# Side-chain chemistry at a nanobody interface with RuvC

A surface that mixes charged side chains with small residues and exposed backbone poses a double problem for a binder. Its polar groups need partners to replace the water they lose, while its nonpolar patches offer little to grip. The site examined here, on the crossover junction endodeoxyribonuclease RuvC of *Maricaulis maris*, presented such a mixture to a nanobody (VHH). All structures and binding outcomes below were predicted by computer, and none was measured.

Target sequence: MALSVRILGIDPGLRRMGWGVIRVEGSRLSAIAHGVVTPPTAAPLSERLMHLFNSVGDLVRQHGPDEAAIEEAFMAANAASALKLGHARAAAMLAPARAGLPVAEYAARLVKKSVVGTGAADKAQVAAMVGILLPGTKATADAADALAIAICHAHHRRATSLGSAA

Starting nanobody sequence: QGQLVESGGGLVQPGGSLRLSCADAGDNFSSYTMAWYRQAPGKERELVARIGSDGFIIYADFVKGRFTISRDNAKSTLYLQMNSLKPEDTAMYYCARYRRDRGPDRYWGQGTRVTVSA

Backbone model:
Amino acid sequence: MALSVRILGIDPGLRRMGWGVIRVEGSRLSAIAHGVVTPPTAAPLSERLMHLFNSVGDLVRQHGPDEAAIEEAFMAANAASALKLGHARAAAMLAPARAGLPVAEYAARLVKKSVVGTGAADKAQVAAMVGILLPGTKATADAADALAIAICHAHHRRATSLGSAA
Amino acid sequence: QGQLVESGGGLVQPGGSLRLSCADAGDNFSSYTMAWYRQAPGKERELVARIGSDGFIIYADFVKGRFTISRDNAKSTLYLQMNSLKPEDTAMYYCARYRRDRGPDRYWGQGTRVTVSA
């Protein structure tokens, strides 16, 4: 009997962090929930990072995901932007890891290729395809990116207990 | 890959308590993340609680302090103490194990039934 799996997708960012939870049952995908976390811009960095960490922890408790997926960081040339993204990614990644979830990372190009069919897709193309793959979903761009990451994970994870020989 | 065997389920009145056990006959129990899941009739299987090999614990929001997960590595046994049980807790309860460094695949027990009714 096939079991459903819940995947939490995270699109990290210090200003806006997209998140989405999907259910995978065989080849069927459906959205459970999605949204955006926006740490207070006036707060010190440490408090903003704690906000991201706590928010992801809340999502794990609220939605009970079995696995998490996060987008890999780009090799940014701008040191200040790279540091801020790195901090946000660490906070967002550490929360599901602390909660005991396996956390997979995916390159942006792979996420786009998996969802749209091309690694060069723009945000509008990703959002449109997320709406097709998860019918009835009305997600903001950031939430759509996070759902796309979760969909990418669904396509690249290995199935459990189906009797496949190793 | 050892077998997981759950026990301790049964019929209980609202407000009552039960203690579930999950014995792991396999090797290296202490290295696994262990979890309890439940599945009510007509619903998908959902996480109840998770305990890592380092002892870190997560509870689903619906638990609200009523359940306590624990493990005894010397006995290769996982526990779930359930207090203040409600009819909504009626479900089949499953033990699961996995290691994050071995991929996302979980190994499941056969389950133990919990029924909460007057």
């Amino acid at each position: 009997m096939a079991l459903s799996v819940r995947i939490l997708g995270i699109d990290p960012g210090l200003r806006r962090m997209g998140w989405g939870v999907i259910r995978v049952e065989g080849s069927r995908l459906s959205a459970i929930a999605h949204g955006v976390v926006t740490p207070p811009t006036a707060a010190p960095l440490s408090e903003r990072l704690m906000h991201l960490f706590n928010s992801v922890g809340d999502l794990v408790r609220q939605h009970g995901p079995d696995e998490a997926a996060i987008e890999e960081a780009f090799m940014a040339a701008n040191a200040a932007s790279a540091l801020k993204l790195g901090h946000a990614r660490a906070a967002a990644m550490l929360a599901p890891a602390r909660a005991g979830l396996p956390v997979a990372e995916y390159a942006a190009r792979l996420v786009k290729k998996s969802v749209v069919g091309t690694g060069a897709a723009d945000k509008a193309q990703v959002a449109a395809m997320v709406g097709i793959l998860l019918p009835g979903t009305k997600a903001t761009a950031d939430a759509a990116d996070a759902l796309a990451i979760a969909i990418c994970h669904a396509h690249h994870r290995r199935a459990t207990s189906l009797g496949s020989a190793a | 890959q050892g077998q997981l065997v759950e026990s301790g389920g049964g019929l209980v009145q609202p407000g009552g308590s039960l203690r579930l056990s999950c014995a792991d006959a396999g090797d290296n129990f202490s290295s696994y993340t262990m979890a309890w899941y439940r599945q009510a009739p007509g619903k998908e299987r959902e996480l109840v609680a998770r305990i890592g090999s380092d002892g870190f614990i997560i509870y689903a929001d619906f638990v609200k302090g009523r359940f306590t997960i624990s493990r005894d590595n010397a006995k290769s046994t996982l526990y779930l103490q359930m207090n203040s049980l409600k009819p909504e807790d009626t479900a089949m309860y499953y033990c699961a194990r996995y290691r994050r460094d071995r991929g996302p695949d979980r190994y499941w027990g056969q389950g133990t039934r919990v029924t909460v009714s007057a």

Residues were numbered sequentially along each chain, without an antibody numbering scheme. Each design was made from and compared with the template, meaning the best design up to that point.

## CDR2 and the target's helix end

The first design combined Ile58Phe in CDR2 with Arg100Ser in CDR3, and its predicted binding outlook was negative. In the template, Ile58 rested against target Ala99, at the end of a helix. Binder Arg100 hydrogen-bonded to the backbone of target Ala97 and lay along the following loop, from Gly100 to Pro102. The variant could not be placed reliably on the target, so its contacts were unknown. Crowding by phenylalanine and the short reach of serine were both plausible causes.

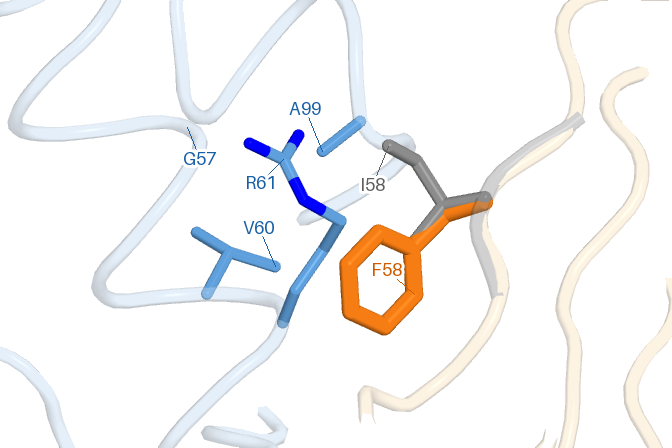
Ile58Phe overlaid on the template's pose, with the old side chain in gray, the new one in orange and target Gly57, Val60, Arg61 and Ala99 in blue. Here and below, any dashes link polar atoms that lie close in one sampled model; the text counts only contacts that most of the models share.

When Phe56Ile and Ile58Phe were introduced together, the modelled complex was weaker. Binder Phe56 had covered target Arg98 and Ala99, with Ile58 also meeting Ala99. No dependable structure emerged after the swap. Because the composition was unchanged, the placement of ring and branched chain seemed to matter, although neither change could be blamed alone.

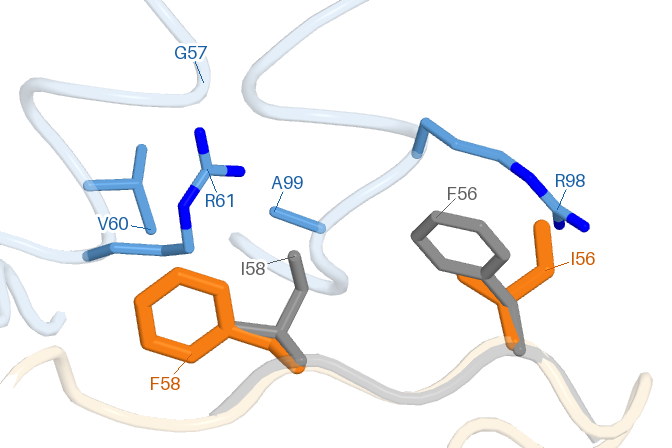
Phe56Ile and Ile58Phe overlaid on the template's pose, near target Val60, Arg61, Arg98 and Ala99.

For Arg50Ser, the computed effect on binding was unfavorable. This CDR2 arginine had donated a hydrogen bond to the backbone of target Pro65 while lying against Gly100 and Leu101, thereby bridging two target loops. The variant's pose was uncertain, but serine was probably too short to span them.

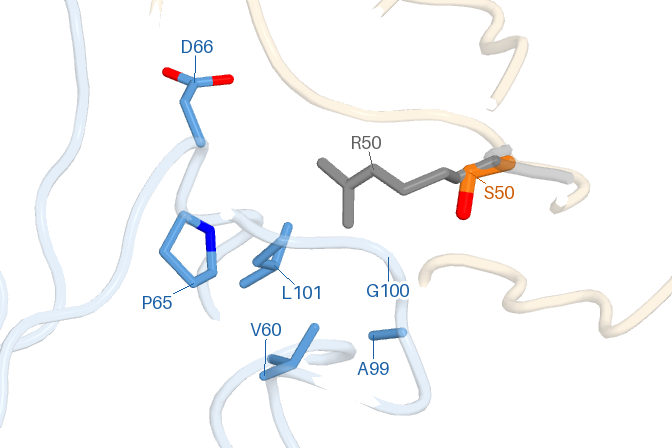
Arg50Ser with target Pro65, Asp66, Gly100 and Leu101.

Predicted affinity decreased relative to the template following Arg50Gln and Arg106Leu. Besides replacing the bridging arginine, this design removed a CDR3 arginine that had pressed against target Asp66 and hydrogen-bonded to its backbone. Both changes withdrew positive charge near that aspartate, but their contributions could not be separated, and the new contacts were unresolved.

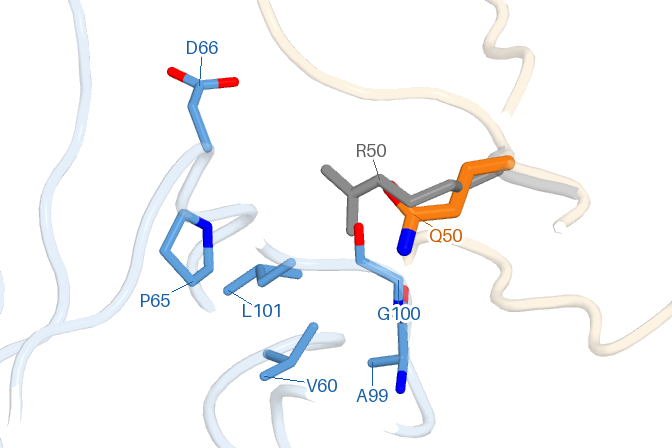
Arg50Gln overlaid on the template's pose, with target Pro65, Asp66, Gly100 and Leu101.

## Flanking positions in CDR3 and CDR1

With Asp105Trp in place, the binder was predicted to underperform the template. Asp105 in CDR3 had contacted target Thr160, near the end of the chain. The large indole may have fitted poorly there, or the loop may have needed aspartate to hold its shape. No trustworthy pose was available to distinguish these ideas.

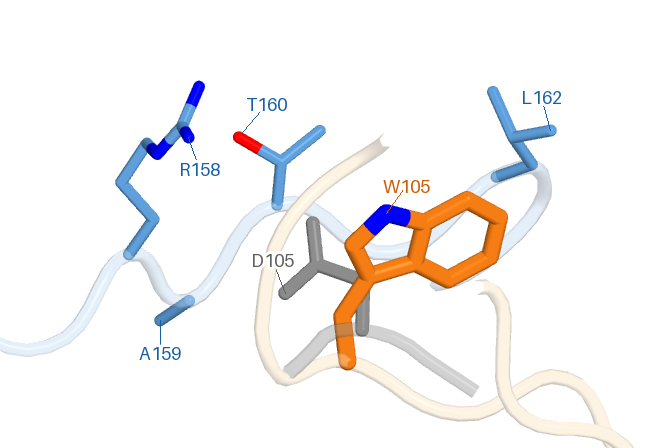
Asp105Trp beside target Arg158, Ala159, Thr160 and Leu162.

The Thr33Val design was predicted to gain affinity, and it became the template. This CDR1 position only grazed target Gly100 both before and after the change, so the contacts did not explain the gain. Valine has nearly the shape of threonine, with a methyl replacing the hydroxyl, and it may have been easier to shield from water.

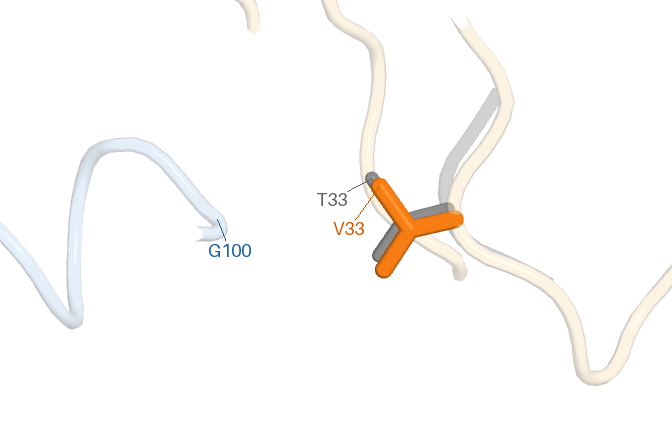
Thr33Val beside target Gly100.

## Positions facing target Arg98, Ala99 and Asp66

The computed binding outlook for Phe56Asn was negative. The binder's phenyl ring had lain against target Arg98 and Ala99, whose methylene and methyl groups suit a broad nonpolar partner. A small polar amide would presumably have covered them less well, although the variant's placement remained undetermined.

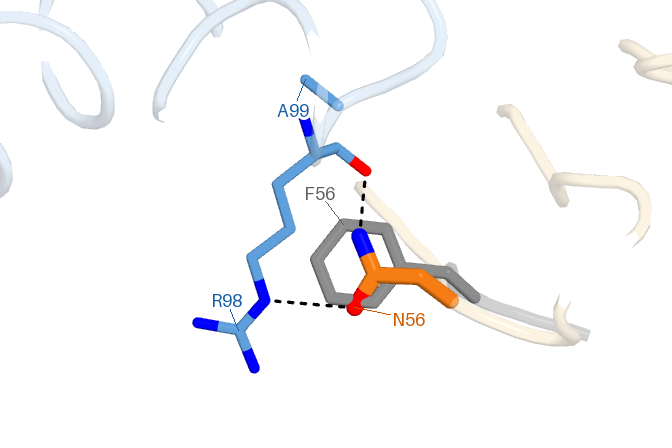
Phe56Asn with target Arg98 and Ala99.

When Phe56Tyr was introduced, the modelled complex was about as tight as before, and the template kept phenylalanine. Tyrosine met the same target residues, Arg98 and Ala99. Together with the asparagine and isoleucine designs, this suggested that the aromatic ring was the useful feature and that a hydroxyl added little.

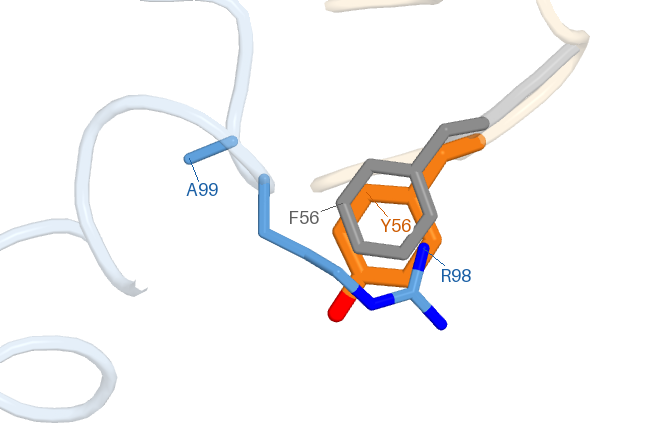
Phe56Tyr with target Arg98 and Ala99.

Arg106Asn had an unfavorable predicted effect on binding. The binder's arginine had lain against target Asp66 and bonded to its backbone, whereas the variant yielded no reliable arrangement. Asparagine can also donate hydrogen bonds, so the missing property was probably length, charge or both.

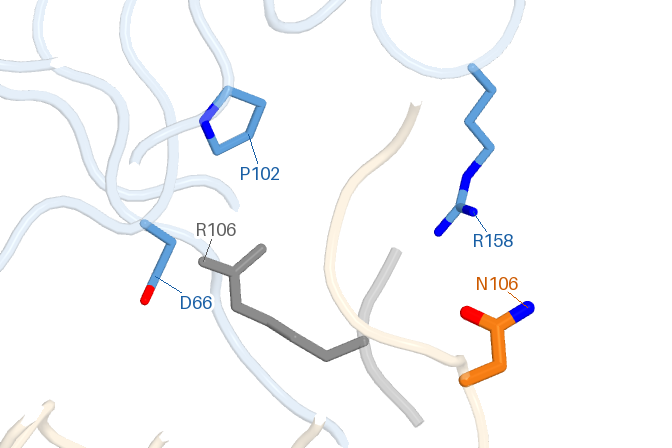
Arg106Asn overlaid on the template's pose, with target Asp66, Pro102 and Arg158.

Following Gly52Thr, predicted affinity increased over that of the template, and the change was carried forward alongside Val33. The CDR2 glycine had made no persistent contact, while threonine lightly brushed target Arg98, Ala99 and Gly100. It may have filled a small gap at the helix end or restrained a flexible backbone, but such faint contacts could not establish the cause.

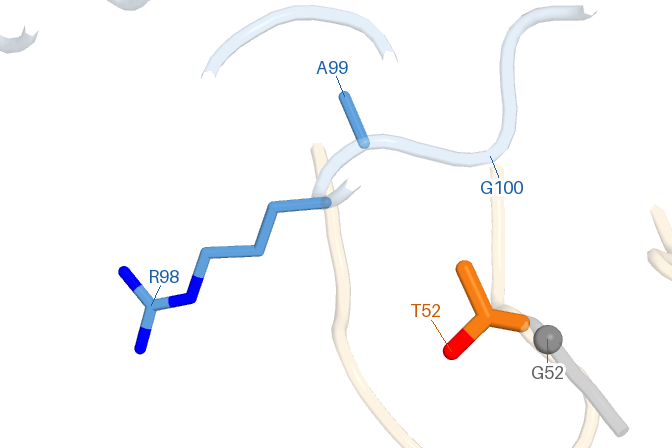
Gly52Thr with target Arg98, Ala99 and Gly100.

## Positions facing target Arg61 and Glu67

With Tyr59Glu and Pro104Tyr in place, the binder was predicted to outbind the template, and both changes were retained. Position 59 in CDR2 made only glancing contact with target Arg61 in either form. In CDR3, Pro104 had met target Glu67 and Arg157; tyrosine kept those partners and also reached Pro102 and His153. The wider coverage by the ring offered the likelier explanation, although neither change was tested alone.

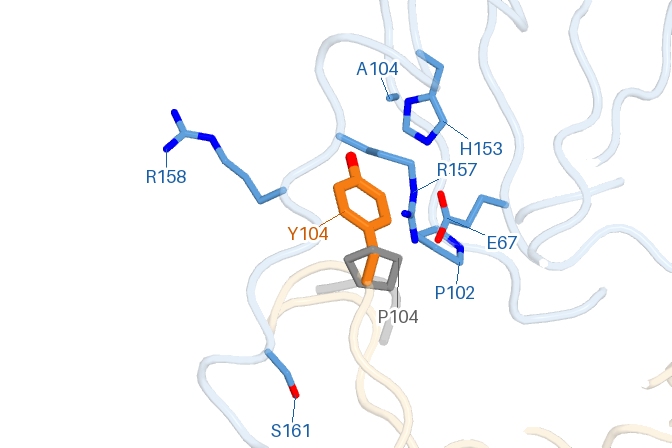
Pro104Tyr with target Glu67, Pro102, His153 and Arg157.

The Glu59Gln design was expected to keep roughly the affinity of the template, which retained glutamate. Both side chains merely skimmed target Arg61. A negative charge at binder position 59 therefore seemed unimportant, though any benefit from removing the original tyrosine remained untested.

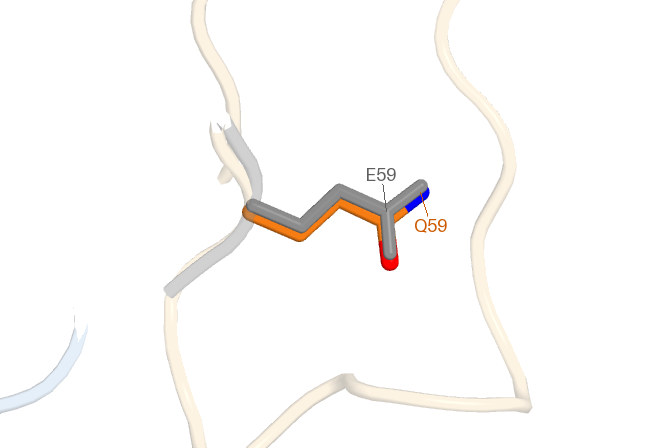
Glu59Gln, with no target residue near enough to be drawn.

## CDR3 at target Asp66

For Arg106Tyr, the predicted binding outlook was strongly negative. Tyrosine preserved both the packing against target Asp66 and the hydrogen bond to its backbone, so the local contacts did not account for the drop. Elsewhere, binder Glu44 lost its hydrogen bond to target Ser4, and binder Arg45 and Arg50 lost contact with target Leu3 and Leu101, respectively. Replacing a flexible cation with a rigid neutral ring may have shifted how the whole nanobody sat.

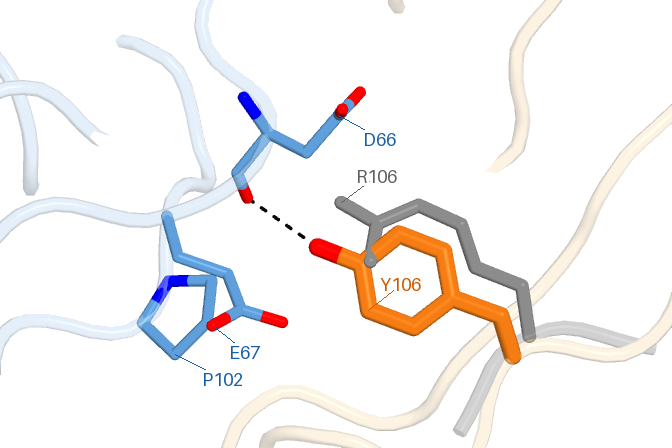
Arg106Tyr with target Asp66, Glu67 and Pro102.

When Arg106His was introduced, the modelled complex was much weaker. Histidine, shorter and mostly uncharged, scarcely reached target Asp66 and lacked the arginine's bond to its backbone. The template's hydrogen bonds from binder Glu44 to target Ser4 and from binder Arg50 to the backbone of target Ala99 also disappeared, as did the contact of binder Arg100 with target Pro102. Again the disturbance appeared to spread well beyond the changed residue.

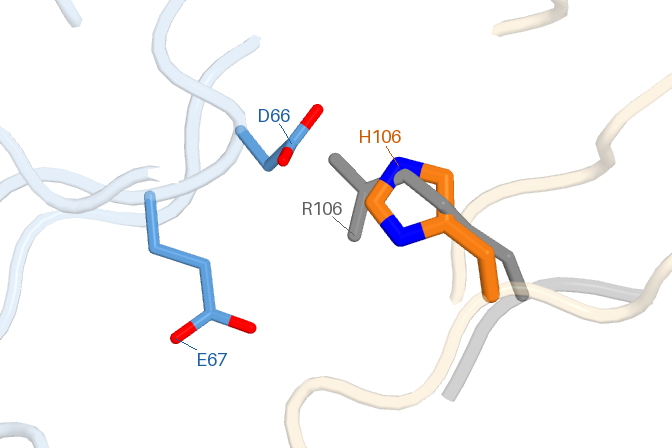
Arg106His with target Asp66 and Glu67.

The computed effect of Phe56Tyr with Arg106Ser was strongly unfavorable. Tyr56 still covered target Arg98 and Ala99, but Ser106 made no lasting contact with the target. Binder Arg45 gained a hydrogen bond to the backbone of target Ser4, while the same Glu44 and Arg50 bonds were lost and binder Arg100 left target Leu101. Since Phe56Tyr alone had been neutral in an earlier template, serine was the probable cause.

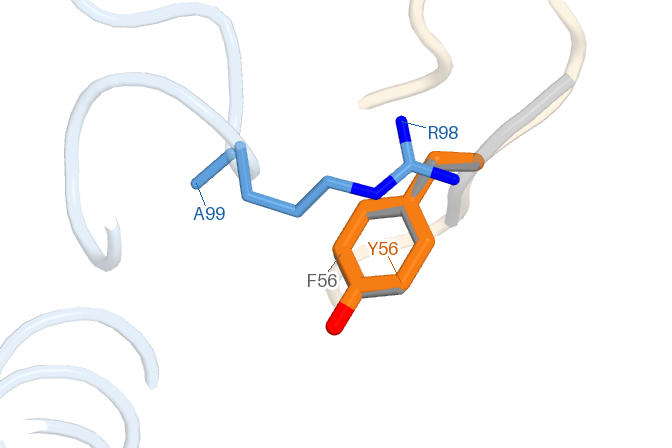
Phe56Tyr with target Arg98 and Ala99.

Predicted affinity decreased following Val33Ile and Arg106Tyr, and the template was kept. Isoleucine settled against target Gly100, which valine had only grazed, but this time Tyr106 held no steady contact with the target. Binder Arg50 lost contact with target Leu101, and binder Arg100 with target Gly100 and Leu101. The decline was milder than for Arg106Tyr alone, hinting that isoleucine compensated in part, but it was never tried with Arg106 present.

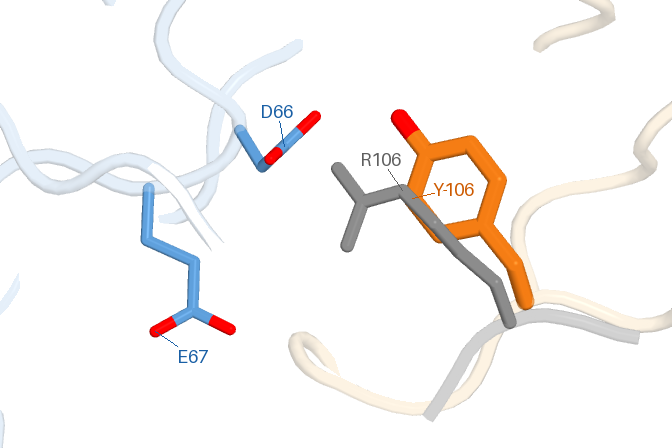
Arg106Tyr with target Asp66 and Glu67.

## The interface as a whole

The best design carried Thr33Val, Gly52Thr, Tyr59Glu and Pro104Tyr. It was predicted to bind far better than the starting nanobody, and its interface was modelled with moderate confidence.

Final sequence: QGQLVESGGGLVQPGGSLRLSCADAGDNFSSYVMAWYRQAPGKERELVARITSDGFIIEADFVKGRFTISRDNAKSTLYLQMNSLKPEDTAMYYCARYRRDRGYDRYWGQGTRVTVSA

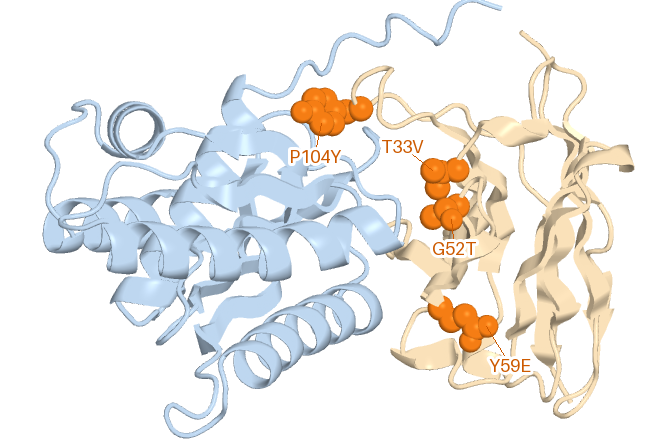
The whole final complex, with the target in pale blue, the binder in pale orange and the side chains changed by Thr33Val, Gly52Thr, Tyr59Glu and Pro104Tyr as orange spheres.

The predictions favored long hydrogen-bond donors directed at the target's exposed backbone. Binder Arg50 reached target Pro65 and Ala99, binder Arg106 reached target Asp66, and binder Tyr98 and Arg100 reached target Gly100 and Ala97, respectively. The case for arginine was strongest at position 106, where every replacement tried fared worse, whereas Arg100 was changed only in combination.

The nanobody framework also contributed, through positions that were never varied. Its Glu44 formed salt bridges with target Arg6 and Arg23, its Tyr37 and Asp61 hydrogen-bonded to target Asp66 and the Arg61 backbone, and its Arg45 and Trp108 lay against target Leu3.

Around these contacts, the predictions favored an aromatic ring at binder position 56, valine at 33, threonine at 52 and probably tyrosine at 104, with either glutamate or glutamine at 59. They argued against a small polar residue at 56, tryptophan at 105 and, less certainly, phenylalanine in place of Ile58. Most consistently, they disfavored giving up the length and positive charge of the binder's arginines at 50 and 106.